# Designing a minibinder against ribosomal protein uL23

The surface that this binder covers on large ribosomal subunit protein uL23, from Francisella tularensis subsp. novicida, is made of helix, strand and loop. It offers nonpolar side chains, a few charged ones, and exposed backbone, including a loop near the end of the chain. The binder is a helical miniprotein of 92 residues.

Target sequence: MSSQEKLLKTVIRPHVSDKTYGLSDANSTIVFEVARFANKQDVKNAVEKLFEVKVESVNILNVKGKARRFGRVEGRTKAWKKAYVKLAEGHDINFVGAE

Starting binder sequence: SREEEVRELYEVMKRVLRAASEEEKRHVRELYELFKNADEEDKEAVRRALFNMFYRLMKRAGDKRYRRHMRVFGRLSDEELEEMIRRVIEAQ

In silico complex, binder last:
Amino acid sequence: MSSQEKLLKTVIRPHVSDKTYGLSDANSTIVFEVARFANKQDVKNAVEKLFEVKVESVNILNVKGKARRFGRVEGRTKAWKKAYVKLAEGHDINFVGAE
Amino acid sequence: SREEEVRELYEVMKRVLRAASEEEKRHVRELYELFKNADEEDKEAVRRALFNMFYRLMKRAGDKRYRRHMRVFGRLSDEELEEMIRRVIEAQ
């Protein structure tokens, strides 16, 4: 996987969960769903490059897949990776709500 | 009408990008090239980066209708967005 392709595939989507992020500079943490291959450095690099911000720290949480039934078919939801990205003072990333 | 909303978005994007720093203009051009060259699945990441950039620029410019403009931005197809950004860059 090329470094450009890796960069683009690292951050999948923002995890929009809290309106207070847009109201307080003291709460400069943005939450993303990230690729399962991504480590902390991959996430930091991708976020800094794409959004032109400085990242102070990244914390990763691996979310387990859950057993699910899709009609008559049984399966599992995919495990996924959640990244808590703390931005340096004076930086933010803005997303207008969920689509 | 949708056509009017899209035209208004274009005019605001031109204005706010013209007022942006050279570094910001360069970043928009970089994101455009990434968007143009990305496969379909990867375009979403670049779309969000472009969204964030213009969101920031419009807020800084004091545009009172920025939420409406960015809603229109978010509903553009990949093809419409690529063409929009190209035209905005070329108008600089």

Structures and outcomes here are computed, not measured: each effect reflects how a structure prediction model rates the interface.

In the starting design, binder helix 2 meets target Gln4 and the stretch from Lys49 to Glu52. Helix 3 covers target Leu8, Lys9, Pro14, Leu50, Phe51 and the loop from Ile93 to Val96. Each round mutates the current lead, the best binder so far, and is judged against it. Both chains begin with a Phe51, so note which is meant.

## Round 1: His27→Glu and Tyr55→Gln

Are these mutations favourable or unfavourable for binding? They are predicted to be strongly unfavourable.

Binder His27 hydrogen bonds to the backbone of target Leu50 and rests against Glu52, while binder Tyr55 lies on target Asn94. The variant cannot be placed reliably. A glutamate beside target Glu52 may be repelled, but losing the tyrosine ring could matter too.

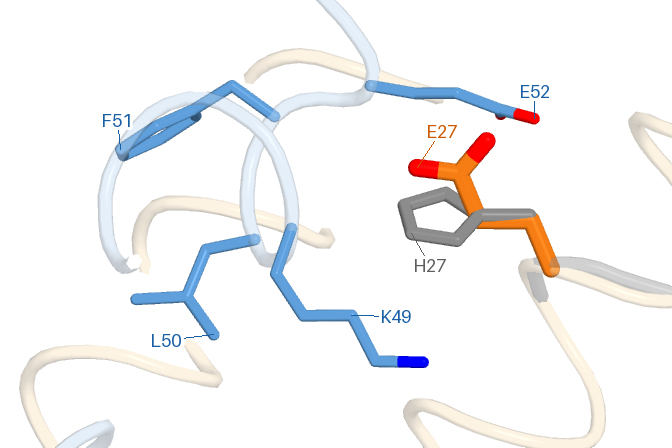
His27→Glu overlaid on the earlier pose, with the old side chain gray, the new one orange, and target Lys49, Leu50, Phe51 and Glu52 blue. The close-ups each come from a single predicted structure, whose polar contacts are dashed; the text goes by what most predictions agree on, which may be fewer bonds.

## Round 2: Glu23→His and Leu31→Tyr

What consequence does this pair have for binding? Predicted binding becomes much weaker.

Binder Glu23 sits near the like charge of target Glu52, and binder Leu31 only grazes target Leu50. Removing a repulsion sounds helpful, yet no convincing complex emerges. Tyrosine may be too bulky for this spot on helix 2, though its effect is not isolated.

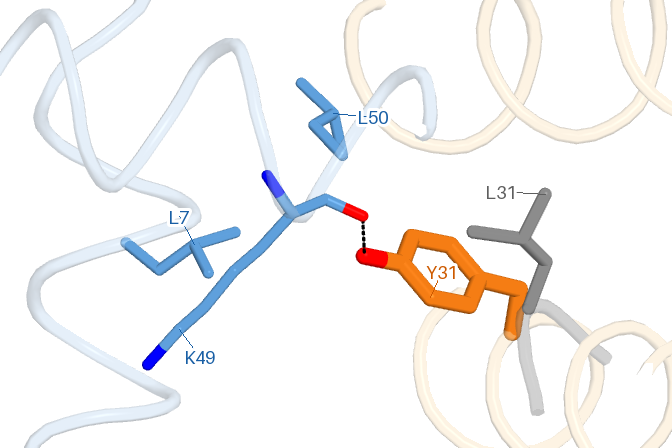
Leu31→Tyr beside target Leu7, Lys49 and Leu50.

## Round 3: Leu31→Tyr and Asn52→Thr

What is the verdict on these two? Highly detrimental, according to the model.

Binder Asn52, on helix 3, fits against target Phe51 and Ile93 and hydrogen bonds to the backbone of Asn94. Threonine is shorter and branched, so it may not reach that backbone. The variant's position is uncertain, and the tyrosine could share the blame.

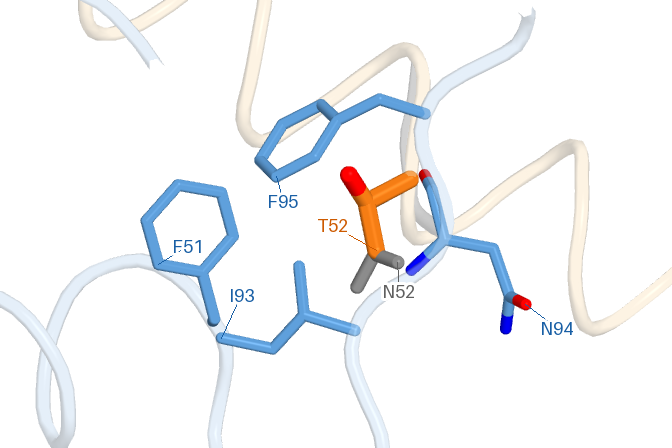
Asn52→Thr overlaid on the earlier pose, with target Phe51, Ile93, Asn94 and Phe95.

## Round 4: Tyr55→Ile and Met70→Leu

Keep, cut, or indifferent? Cut; modelled binding worsens sharply.

Binder Tyr55 covers target Asn94, whereas binder Met70, on helix 4, has no lasting contact with the target. That makes the lost ring the likelier cause, although there is no dependable structure of the variant to confirm it.

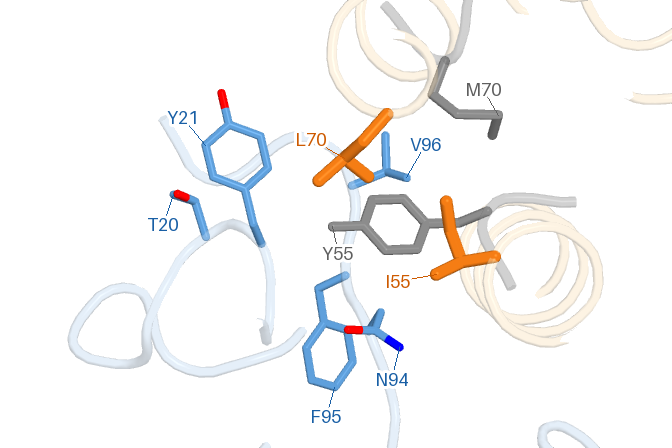
Tyr55→Ile and Met70→Leu with target Thr20, Tyr21 and Asn94 to Val96.

## Round 5: His27→Asn and Glu30→Ile

Is this combination favourable or unfavourable? Unfavourable, by a wide predicted margin.

Binder Glu30 forms a salt bridge with target Lys49, which isoleucine cannot make. Asparagine can hydrogen bond, but may not reach the backbone of target Leu50 as binder His27 does. The model no longer settles on a placement, perhaps because helix 2 loses these polar anchors.

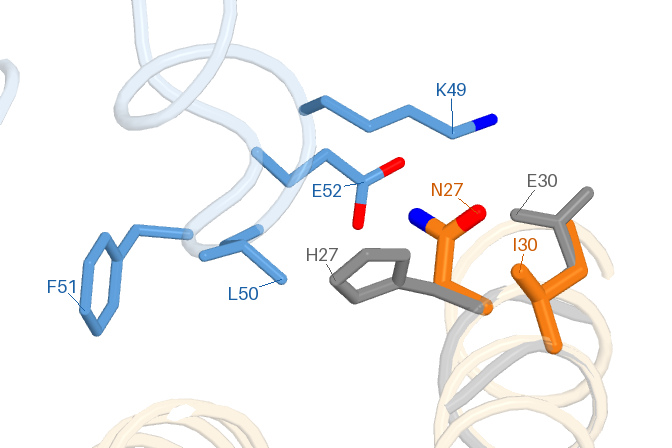
His27→Asn and Glu30→Ile superimposed on the earlier pose, beside target Lys49 to Glu52.

## Round 6: Ala45→Trp and Asn52→Tyr

How does binding respond to these larger side chains? It is expected to become far weaker.

Binder Ala45 lightly touches target Leu8, Val11 and Leu50, and binder Asn52 already fits against target Phe51 and Ile93. Large rings at both positions may hold helix 3 off the surface, which would account for the uncertain docking.

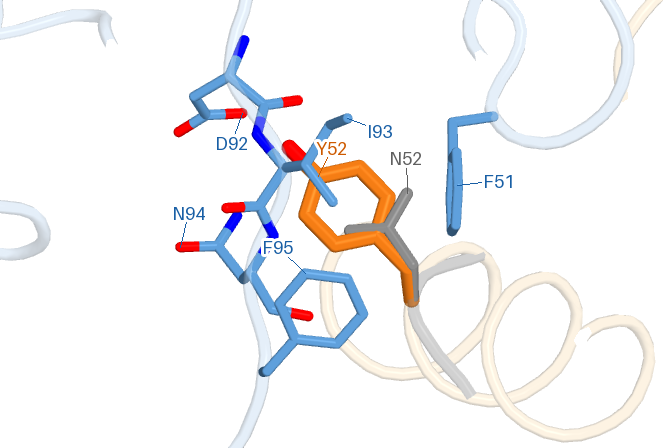
Asn52→Tyr overlaid on the earlier pose, with target Phe51 and Asp92 to Phe95.

## Round 7: Phe51→Leu and Asn52→Gly

What is the verdict on these neighbouring mutations? The prediction is severely detrimental.

The binder's Phe51 lies against target Phe95 and Val96. Leucine offers that loop less surface, while glycine removes the side chain of binder Asn52 and tends to loosen a helix. Either could explain why no clear binding arrangement remains.

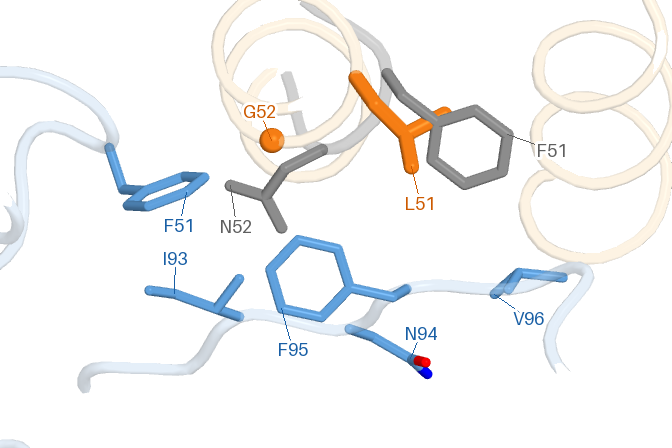
Binder Phe51→Leu and Asn52→Gly with target Phe51 and Ile93 to Val96.

## Round 8: Glu23→Ile and Arg56→Met

Should this pair be kept or cut, or does it not matter? Cut it; computed binding is much worse.

Binder Arg56 hydrogen bonds to the backbone of target Phe51, a role that methionine's side chain cannot fill. The variant has no trustworthy pose. As in round 2, removing the binder's negative charge near target Glu52 does not rescue the pair.

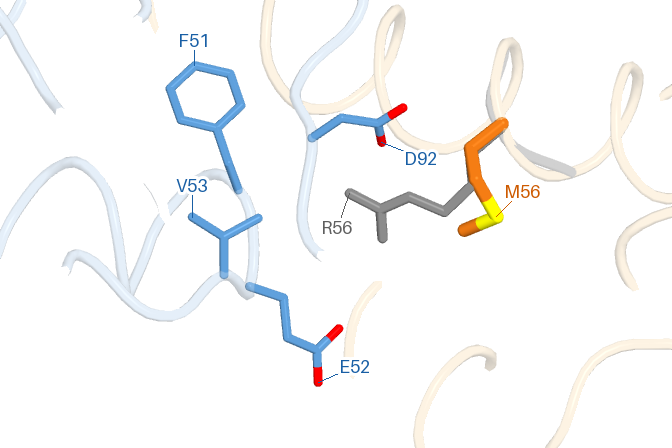
Arg56→Met superimposed on the earlier pose, near target Phe51, Glu52, Val53 and Asp92.

## Round 9: Leu31→Pro and Leu34→Phe

Are these changes favourable or unfavourable for binding? Very unfavourable, the model predicts.

Binder Leu31 skims target Leu50, and binder Leu34 rests on target Gln4. Proline lacks the backbone hydrogen that a helix relies on, so it may distort helix 2, and phenylalanine adds bulk a turn away. The complex is too poorly defined to tell which matters.

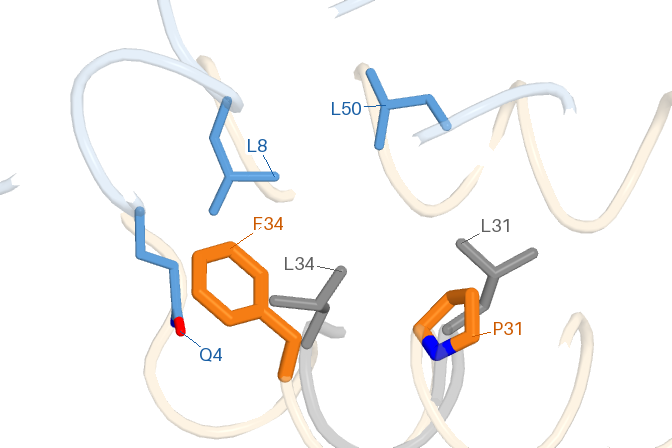
Leu31→Pro and Leu34→Phe overlaid on the earlier pose, with target Gln4, Leu8 and Leu50.

## Round 10: Leu31→Phe and Arg56→Tyr

What do these aromatic residues do to binding? Predicted binding weakens greatly, so the starting design is still the current lead.

A ring at binder position 31 may crowd the area by target Leu50, and tyrosine may not reproduce the bond from binder Arg56 to the backbone of target Phe51. Both ideas are inferences, since the variant finds no reliable placement.

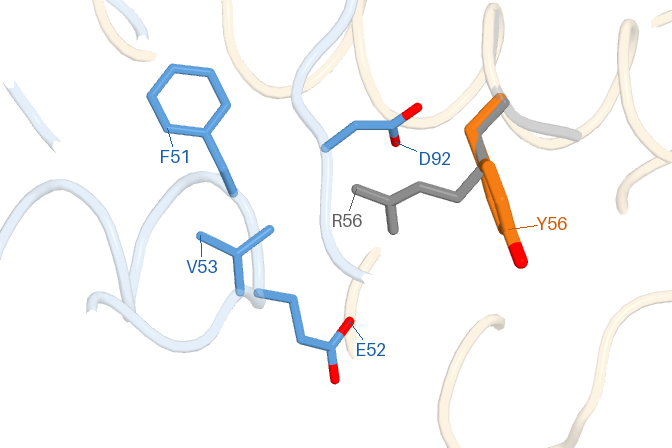
Arg56→Tyr laid over the earlier pose, beside target Phe51, Glu52, Val53 and Asp92.

## Round 11: Glu44→Asp and Phe51→Tyr

What is the verdict on this pair? Beneficial in the prediction, and the variant becomes the current lead.

Binder Tyr51 keeps the ring contact with target Phe95 and Val96 and adds a hydroxyl. Binder Glu44 only brushes target Ile12, and the shorter Asp44 has no regular partner. Nearby, binder Arg48 gains a hydrogen bond to the backbone of target Ile12 and contact with Arg13. Helix 3 may be seated better, but neither mutation can be credited alone.

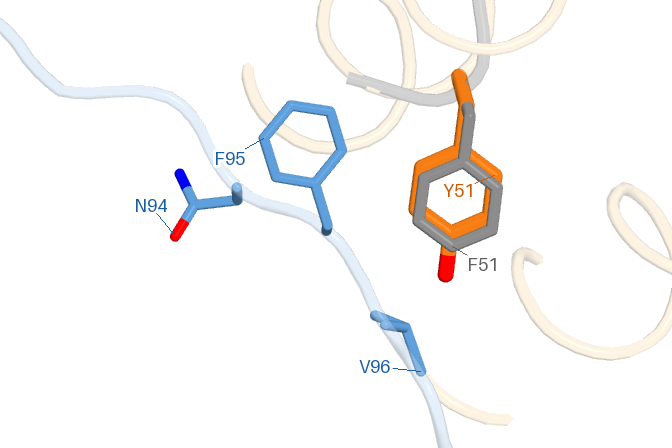
Binder Phe51→Tyr against target Asn94, Phe95 and Val96.

## Round 12: Ala45→Ile and Arg48→Asn

Keep, cut, or indifferent? Keep; predicted binding improves, and both mutations join the current lead.

Where binder Ala45 hardly reaches target Leu8 and Val11, Ile45 presses against Val11 and Phe51, plausibly filling a nonpolar gap. Binder Asn48 gives up arginine's contacts with target Ile12 and Arg13, retains Pro14, Phe51 and Phe95, and hydrogen bonds to the backbone of Val96.

Elsewhere, binder Asp39 gains a salt bridge with target Lys9, and binder Arg47 meets target Val96. The gain could come from either mutation or both.

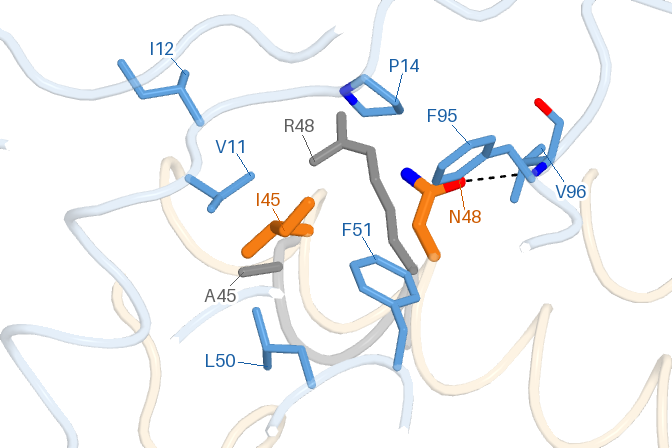
Ala45→Ile and Arg48→Asn among target Val11, Ile12, Pro14, Phe51, Phe95 and Val96.

## Round 13: Asn48→Met and Tyr55→Gly

Is this pair favourable or unfavourable? It is predicted to be unfavourable.

Binder Met48 touches target Arg13 and Pro14, but lacks asparagine's bond to Val96 and its contacts with target Phe51 and Phe95. Binder Gly55 leaves target Asn94, and binder Arg47 loses target Val96. Binder Ile45 picks up target Leu8, apparently too little to offset the reduced hold on the loop.

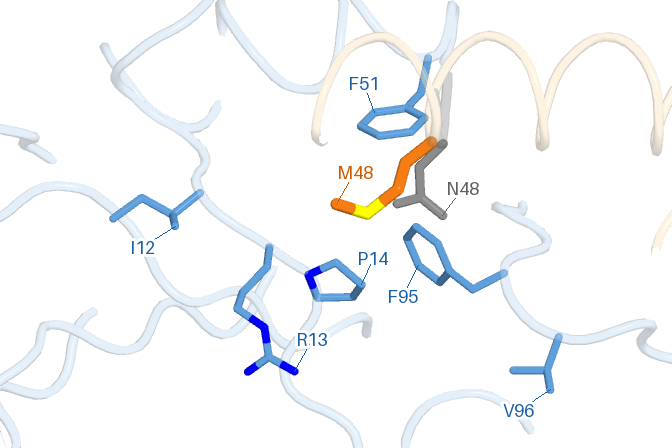
Asn48→Met with target Ile12, Arg13, Pro14, Phe51, Phe95 and Val96.

## Round 14: Tyr51→Trp and Gly74→Met

What consequence do these mutations have? Modelled binding becomes much weaker.

Binder Tyr51 lies along target Asn94, Phe95 and Val96, whereas Trp51 merely grazes Asn94. On helix 4, binder Met74 and Met70 now contact target Val96, but binder Arg47 loses it. Binder Asn48 also loses its bond to Val96 and its contact with target Phe51. The added bulk seems to draw the loop away from helix 3.

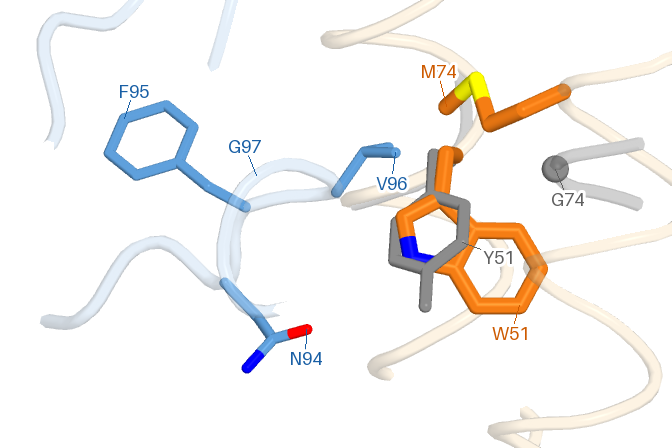
Tyr51→Trp and Gly74→Met around target Asn94 to Gly97.

## Round 15: Ala38→Leu and Tyr51→His

What is the verdict here? Strongly detrimental to predicted binding.

Locally, both changes look reasonable. Leu38, in a binder loop, makes fuller contact with target Leu8 than alanine does. Binder His51 keeps tyrosine's partners and adds a hydrogen bond to the backbone of target Asn94. However, binder Asp39 loses its salt bridge to target Lys9, and binder Asp42 no longer nestles against target Leu8 and Lys9. Those losses may outweigh the gains.

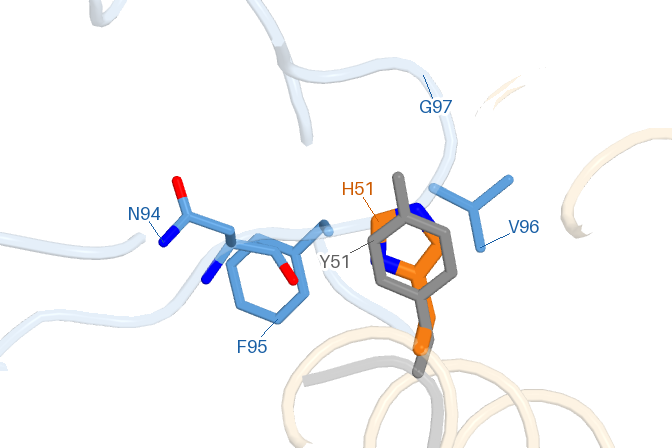
Tyr51→His beside target Asn94 to Gly97.

## Round 16: Ile45→Glu and Tyr51→Leu

Is the call keep, cut, or indifferent? Cut; expected binding falls steeply.

Binder Ile45 sits on target Val11 and Phe51, where burying a glutamate's charge would probably be costly. Leucine at binder position 51 also removes the ring that lines target Asn94 to Val96. The model cannot dock this variant with any certainty.

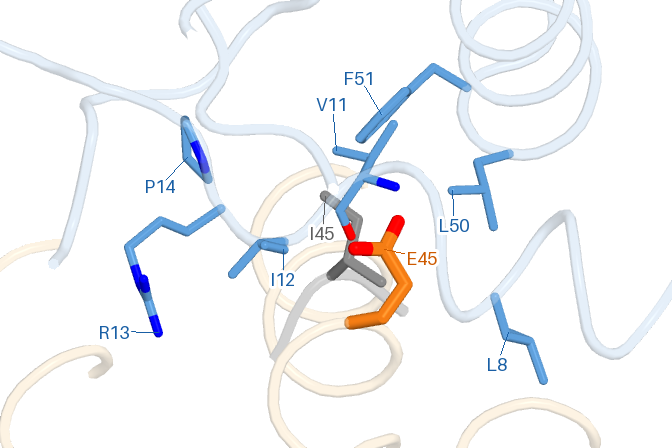
Ile45→Glu amid target Leu8, Val11, Pro14, Leu50 and Phe51.

## Round 17: His27→Lys and Tyr55→Leu

Are these mutations favourable or unfavourable? The computed effect is heavily unfavourable.

Binder Lys27 still touches target Glu52, but bonds to the backbone of Lys49 instead of Leu50 and brings a positive charge close to that target lysine. Binder Leu55 keeps contact with target Asn94. Repulsion is a plausible cause, although leucine may also be a poor substitute for the ring.

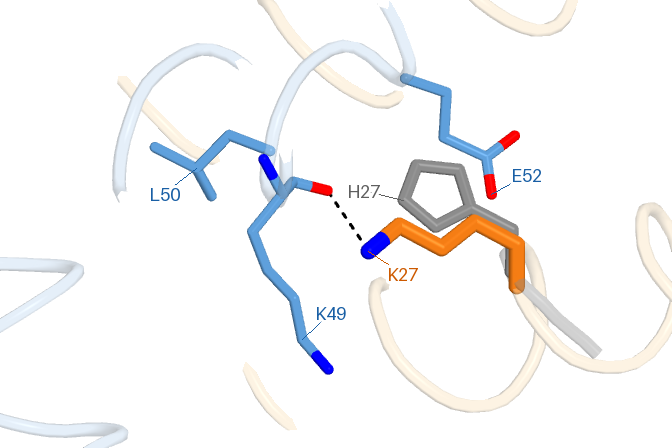
His27→Lys near target Lys49, Leu50 and Glu52.

## Round 18: Asp42→Met and Asn52→Leu

What happens to binding with this pair? It is predicted to become far weaker.

Binder Asp42 contacts target Leu8 and forms a salt bridge with Lys9, which methionine cannot do. Leucine is close to binder Asn52 in size, but its side chain cannot bond to the backbone of target Asn94. No well-defined complex results, suggesting that polarity matters at one or both positions.

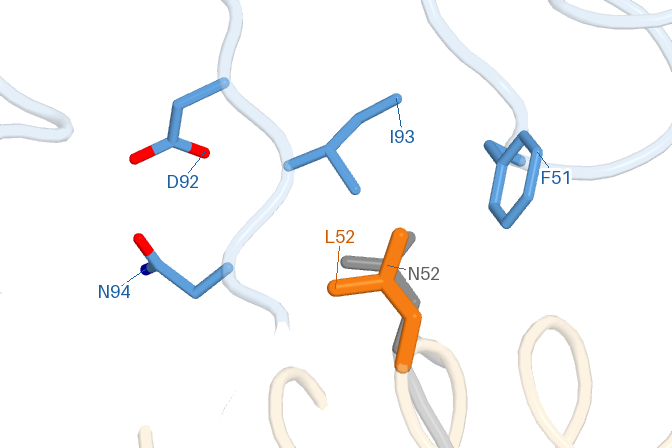
Asn52→Leu with target Phe51, Asp92, Ile93 and Asn94.

## Round 19: Leu34→Met and Arg47→Lys

What is the verdict on these two? Beneficial, the model predicts, and both are carried forward.

Binder Met34 stays on target Gln4 but drops leucine's contact with Leu8. Binder Lys47 only brushes target Val96, which arginine meets more fully. These contacts do not explain the improvement.

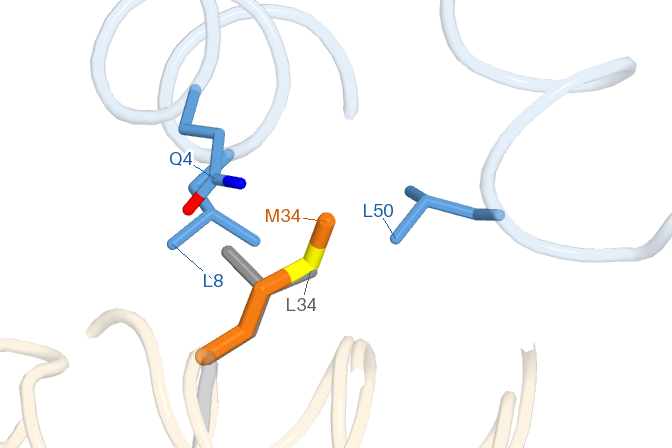
Leu34→Met beside target Gln4, Leu8 and Leu50.

## The resulting design

The best design overall is the round 19 variant, carrying Leu34→Met, Glu44→Asp, Ala45→Ile, Arg47→Lys, Arg48→Asn and Phe51→Tyr. It ranks far above the start, and its interface is predicted with confidence.

Final binder sequence: SREEEVRELYEVMKRVLRAASEEEKRHVRELYEMFKNADEEDKDIVKNALYNMFYRLMKRAGDKRYRRHMRVFGRLSDEELEEMIRRVIEAQ

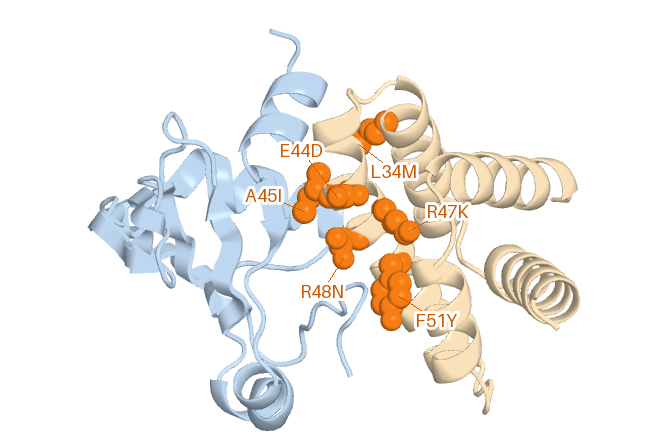
The whole final complex, with the target pale blue, the binder pale orange, and side chains that differ from the start as orange spheres.

## What this target wants from a binder

The predictions favour a helix that covers the target's nonpolar patch and hydrogen bonds to the backbone around it. Binder Ile45 and Ala49 supply nonpolar contact over target Val11, Leu50 and Phe51. Binder Asn48 and Asn52 are compact amides that touch target Phe51 while bonding to the backbone of Val96 and Asn94, respectively. Binder Tyr51 and Tyr55 lay rings along that same loop, and binder Arg56 donates hydrogen bonds to the backbone of target Phe51, Glu52 and Asp92.

At the edges, the preferred design sets acidic binder residues Asp39, Glu41 and Asp42 around target Lys9. It also keeps binder His27 at the backbone of target Leu50 and places binder Met34 on target Gln4.

The predictions disfavour variants that replace binder His27, Asn52, Tyr55 or Arg56. They also argue against a ring or proline at binder position 31, glutamate or tryptophan at 45, methionine at 48, and leucine, histidine or tryptophan at 51. Because every round changes two residues, these preferences are inferred from pairs. A new local contact is best weighed against what the rest of the interface loses.